Redesigning a nanobody against a bacterial phenylacetic acid degradation protein

The target is a bacterial phenylacetic acid degradation protein: MDGSGFFAKIVRGELPQAPIATLLGWKFVDFDAEQQVIKVEMQARPEFLNPAGLIHGGMLAAMLDETLSPALAATLGPGEFAPTLEIKVNFVSPAKVGRIFGTGRIVSRGRSICFLEGQLHDEQATLLATGSATSKIGRSR

The starting nanobody, numbered sequentially along its chain, is: QLQLVESGGGLVQAGGSMRLSCAASRNVRIDVMGWHRQAPGKQRELVAKILDDYTYYADSVKGRFTISRDNTKNTVYLQMNSLKVEDTAVYYCAAEPFLSPDDYWGQGTQVTVSS

Every structure and binding outcome described here comes from computation, not from experiment.

What happens with methionine in place of the binder's Leu51, a CDR2 residue that rests against the target's His121? Predicted affinity is higher, and this variant becomes the parent, the design on which further replacements are made. Met51 keeps the histidine contact and also reaches the target's Phe101 and Ala125, probably because it is longer and more flexible. Nearby, the binder's Lys49 and Tyr54 gain hydrogen bonds to the target's backbone.

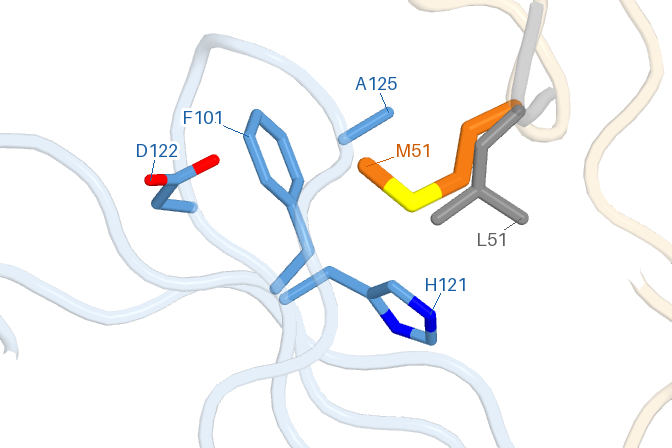
Methionine (orange) in place of Leu51 (gray), with the target's Phe101, His121 and Ala125 in blue. Only one of the repeated predictions is pictured each time, with dashes for its possible hydrogen bonds; the discussion ignores those that don't recur across predictions.

In CDR3, Phe98 lies against the target's Thr103, Gly104, Arg105, Gly118 and Gln119. How does tryptophan fare in its place? The variant is predicted to bind far worse. No reliable bound arrangement emerges, so there are no new contacts to inspect, but the larger double ring may not fit against these strands.

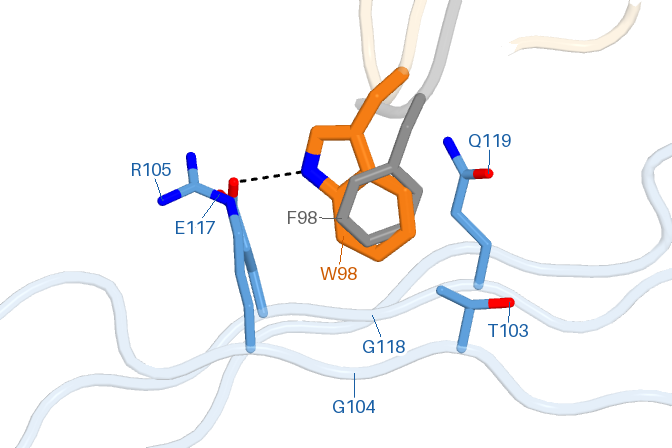
Tryptophan in place of Phe98, beside the target's Thr103, Arg105 and Gln119.

Does leucine in place of Ile30, a CDR1 residue touching the target's Val37, make a difference? It is expected to enhance affinity, and it is carried forward. Leu30 touches the same valine, while the binder's Phe98 loses contact with the target's Gly118. The contacts do not explain the gain, though leucine's different branching may suit the spot.

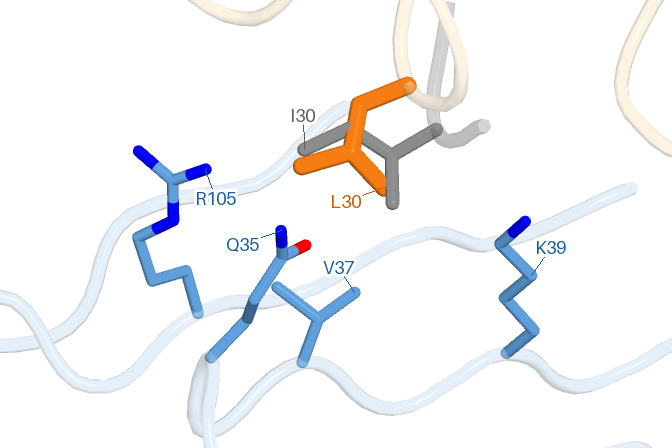
Leucine in place of Ile30, near the target's Gln35, Val37 and Lys39.

The binder's Tyr54, in CDR2, meets the target's Phe101 and Glu123 and hydrogen bonds to the Glu123 backbone. What does asparagine do in its place? Predicted affinity is about the same, so the parent stays. Asn54 retains only the Phe101 contact, which suggests that the ring and its hydrogen bond are dispensable.

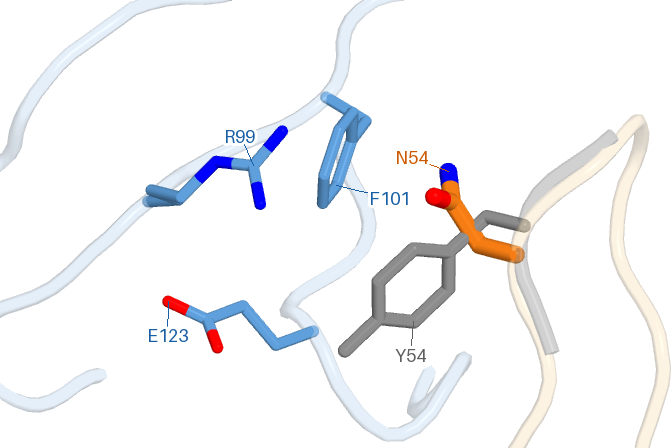
Asparagine in place of Tyr54, with the target's Phe101 and Glu123.

What about glutamate in place of Asp52, the CDR2 residue that forms a salt bridge with the target's Lys39? This replacement is expected to hurt. Both the salt bridge and the packing against the lysine persist, so the contacts offer no explanation. Perhaps the longer side chain gives up more freedom to make the same interaction.

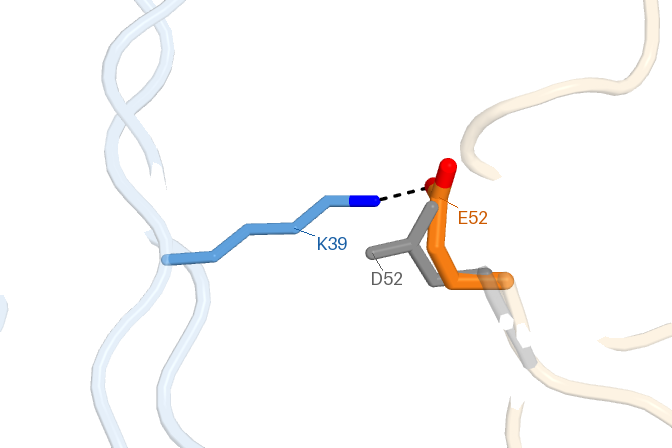
Glutamate in place of Asp52, next to the target's Lys39.

How does glutamate do in place of the binder's Leu30, which sits against the target's Val37? Predicted affinity is lower. Glu30 hardly reaches the valine, and a charged group that favors water is probably a poor partner for this nonpolar side chain.

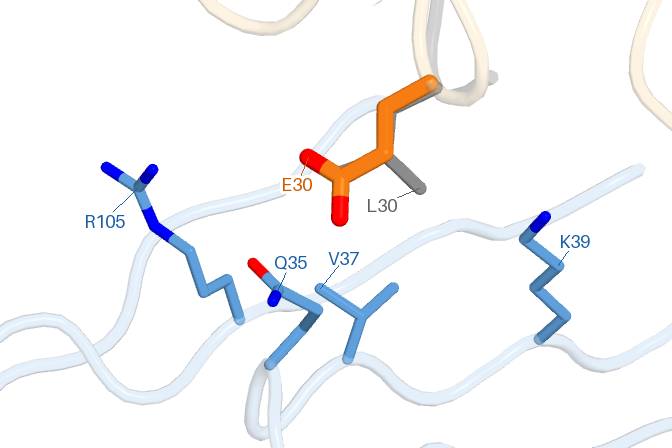
Glutamate in place of Leu30, near the target's Val37 and Lys39.

Tyr56 in CDR2 leans on the target's Gln124. What follows from serine in its place? Predicted binding is essentially unchanged, and the parent is kept. Ser56 still touches Gln124, although the binder's Tyr54 loses its contacts with the target's Glu123. A large ring appears unnecessary beside this target loop.

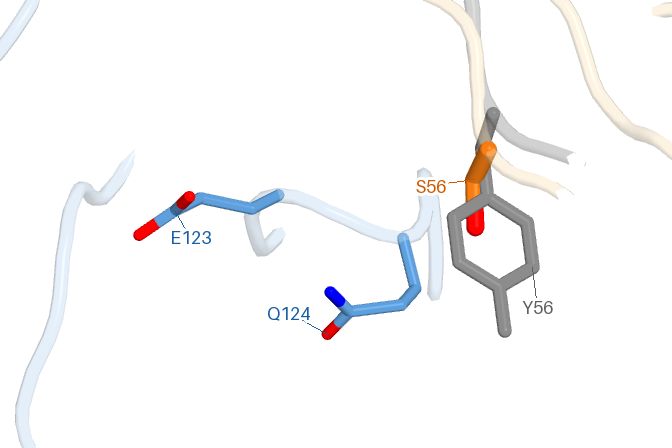
Serine in place of Tyr56, with the target's Glu123 and Gln124.

What is the effect of aspartate in place of the binder's Tyr54, which contacts the target's Phe101 and Glu123? It is expected to reduce affinity sharply, and the nanobody cannot be placed on the target with confidence. Since the similarly sized asparagine is tolerated, the likely problem is negative charge close to Glu123.

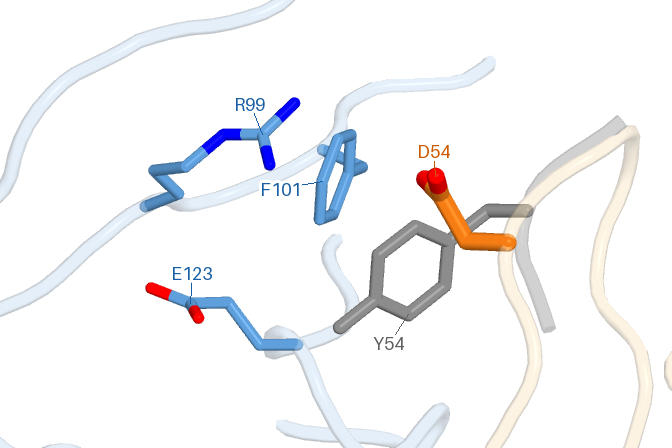
Aspartate in place of Tyr54, near the target's Arg99, Phe101 and Glu123.

The binder's Met51 touches the target's Phe101, His121 and Ala125, while its Tyr54 touches Phe101 and Glu123. What comes of leucine in place of Met51 together with asparagine in place of Tyr54? The pair is predicted to bind far better, and this variant becomes the parent. Leu51 contacts only His121, Asn54 meets Phe101 and Glu123, and the binder's Lys49 shifts its hydrogen bond from the target's Ala125 backbone to Thr126.

Asparagine alone makes little difference, and leucine trails methionine in the starting design, so neither can take the credit. Together they may let CDR2 settle differently against the target, which would make the value of each depend on its neighbors.

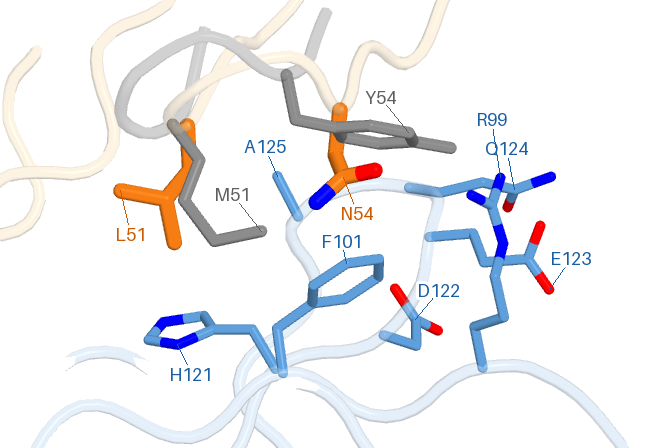
Leucine in place of Met51 and asparagine in place of Tyr54, with the target's Phe101, His121, Glu123 and Ala125.

In CDR3, Phe98 now covers the target's Thr103, Arg105 and Gln119, and Leu99 lies along its Glu117, Gly118 and Gln119. How does the design respond to serine in place of Phe98 and histidine in place of Leu99? Predicted affinity is much lower, with no dependable model of the complex. Lost hydrophobic packing is a plausible cause, though the effects of the two replacements cannot be separated.

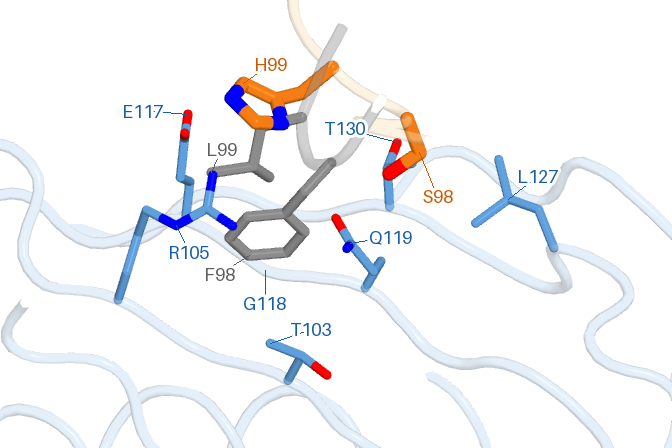
Serine in place of Phe98 and histidine in place of Leu99, by the target's Thr103, Arg105, Glu117 and Gln119.

What if the only change is aspartate in place of the binder's Leu99, along the target strand from Glu117 to Gln119? This is predicted to impair binding severely, and the position of the nanobody becomes uncertain. Aspartate removes a nonpolar surface and would bring a negative charge near Glu117, and either could be responsible.

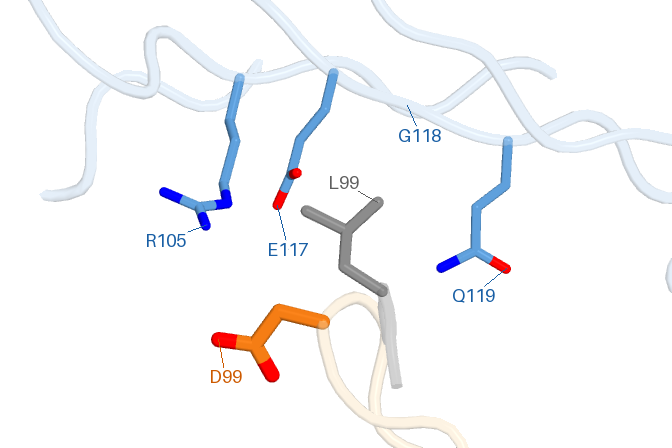
Aspartate in place of Leu99, with the target's Glu117, Gly118 and Gln119.

Ile50 in CDR2 only grazes the target's Ala125. Does tyrosine in its place matter? The variant is predicted to bind worse. Tyr50 makes no more contact than isoleucine does. The binder's Leu99 gains a contact with the target's Arg105, but Lys49 loses its hydrogen bond to the target's Thr126, so the added bulk may act by disturbing its neighbors.

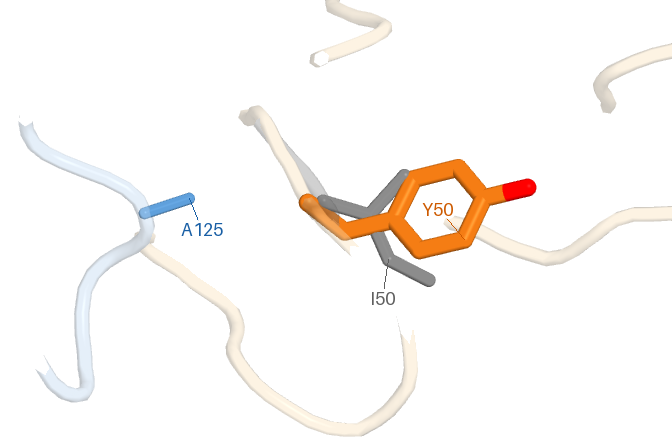
Tyrosine in place of Ile50, near the target's Ala125.

The binder's Lys49 rests on the target's Ala125 and bonds to Thr126, whereas Thr55, also in CDR2, just brushes the target's Glu123 and Gln124. What do leucine in place of Lys49 and lysine in place of Thr55 do together? They are expected to hurt greatly, and no convincing complex results. Losing the Lys49 hydrogen bond may contribute, but the new lysine could also be at fault.

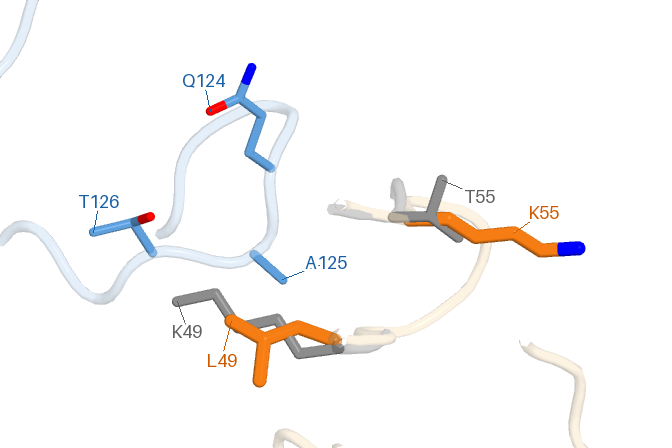
Leucine in place of Lys49 and lysine in place of Thr55, laid onto the parent's pose beside the target's Gln124, Ala125 and Thr126.

How about serine in place of the binder's Asp52, which pairs with the target's Lys39, plus aspartate in place of Asn54, which touches the target's Phe101 and Glu123? Predicted affinity is far lower, and the binding geometry is unresolved. Serine cannot form the salt bridge, and aspartate at 54 is already unfavorable in an earlier parent, so both may play a part.

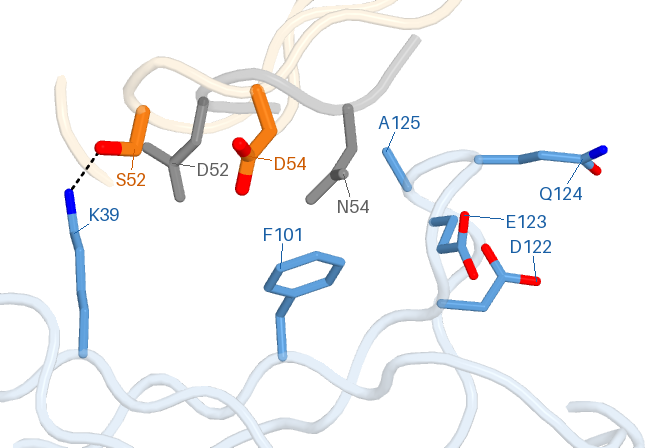
Serine in place of Asp52 and aspartate in place of Asn54, with the target's Lys39, Phe101 and Glu123.

What happens with tryptophan in place of Leu30, the binder's contact with the target's Val37? It is expected to reduce affinity. Trp30 spreads over the target's Asp32, Val37 and Lys39 and hydrogen bonds to Gln35. Among other shifts, the binder's Lys49 trades its bond to the target's Thr126 for one to the Ala125 backbone. The large ring may nudge the whole nanobody out of its preferred position despite the added contacts.

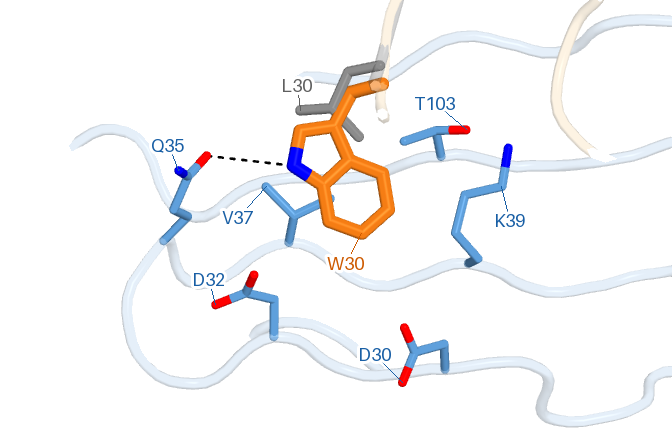
Tryptophan in place of Leu30, among the target's Asp32, Gln35, Val37 and Lys39.

The binder's Phe98 and Leu99 together span the target's Thr103, Arg105 and Glu117 through Gln119. How do tyrosine in place of Phe98 and lysine in place of Leu99 fare? The variant is predicted to bind much worse. Tyr98 keeps the ring's contacts and adds hydrogen bonds to Gln119 and the Glu117 backbone. Lys99 touches Glu117 and Arg105 but leaves Gly118 and Gln119, and the binder's Lys49 loses its bond to the target's Thr126. Repulsion between Lys99 and Arg105 is a reasonable suspect, although tyrosine is not tested alone.

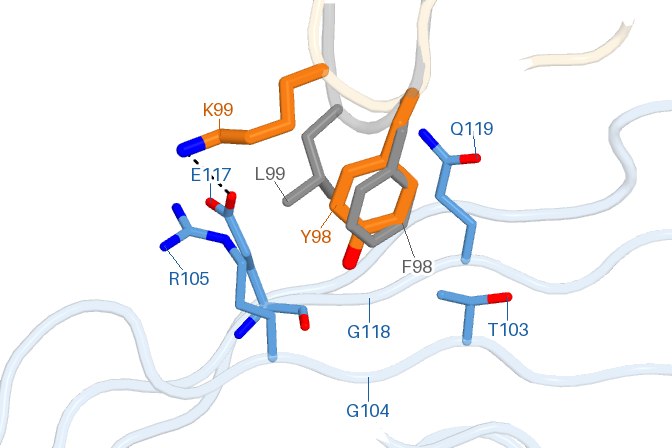
Tyrosine in place of Phe98 and lysine in place of Leu99, with the target's Arg105, Glu117 and Gln119.

What does glutamine do in place of the binder's Leu51, which rests against the target's His121? It is predicted to impair binding greatly. Gln51 still touches His121 and adds a hydrogen bond to it, while the binder's Lys49 switches from the target's Thr126 to the Ala125 backbone. The new bond probably fails to repay the cost of taking an amide out of water, a cost that leucine and methionine avoid.

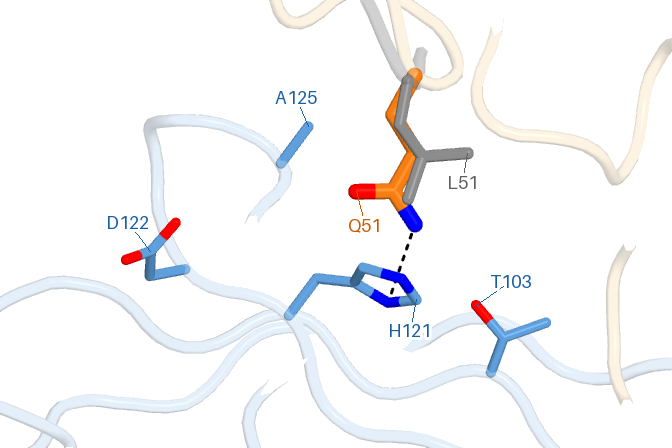
Glutamine in place of Leu51, beside the target's His121 and Ala125.

The best design overall has leucine in place of Ile30 and asparagine in place of Tyr54, with position 51 back at its original leucine. It is predicted to bind far better than the starting nanobody, and its interface is modelled with confidence.

Its sequence is: QLQLVESGGGLVQAGGSMRLSCAASRNVRLDVMGWHRQAPGKQRELVAKILDDNTYYADSVKGRFTISRDNTKNTVYLQMNSLKVEDTAVYYCAAEPFLSPDDYWGQGTQVTVSS

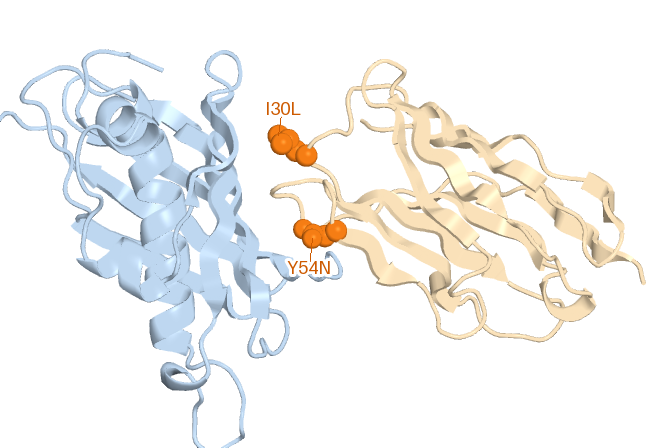
The final complex, with the target in pale blue, the binder in pale orange and the changed side chains, Leu30 and Asn54, as orange spheres.

Against this target, the predictions favor moderately sized hydrophobic side chains on the strands: binder Leu30 on target Val37, Val32 and Leu51 on target His121, Phe98 across target Thr103, Arg105 and Gln119, and Leu99 along target Glu117 to Gln119. Polar contacts complete the interface. Binder Asp52 pairs with target Lys39 and is preferred to glutamate, Arg29 (never varied) pairs with target Asp32, and Lys49 makes a hydrogen bond to target Thr126 that several poorer variants lose. Binder position 54 suits a neutral residue, with asparagine doing best alongside Leu51, and position 56 tolerates a small one.

The predictions disfavor acidic residues at binder positions 30, 54 and 99, glutamine at 51, tryptophan at 30 or 98, tyrosine at 50, and more polar pairs at 98 and 99. Extra contacts or hydrogen bonds do not by themselves raise predicted affinity, and neighboring replacements are worth judging together as well as singly.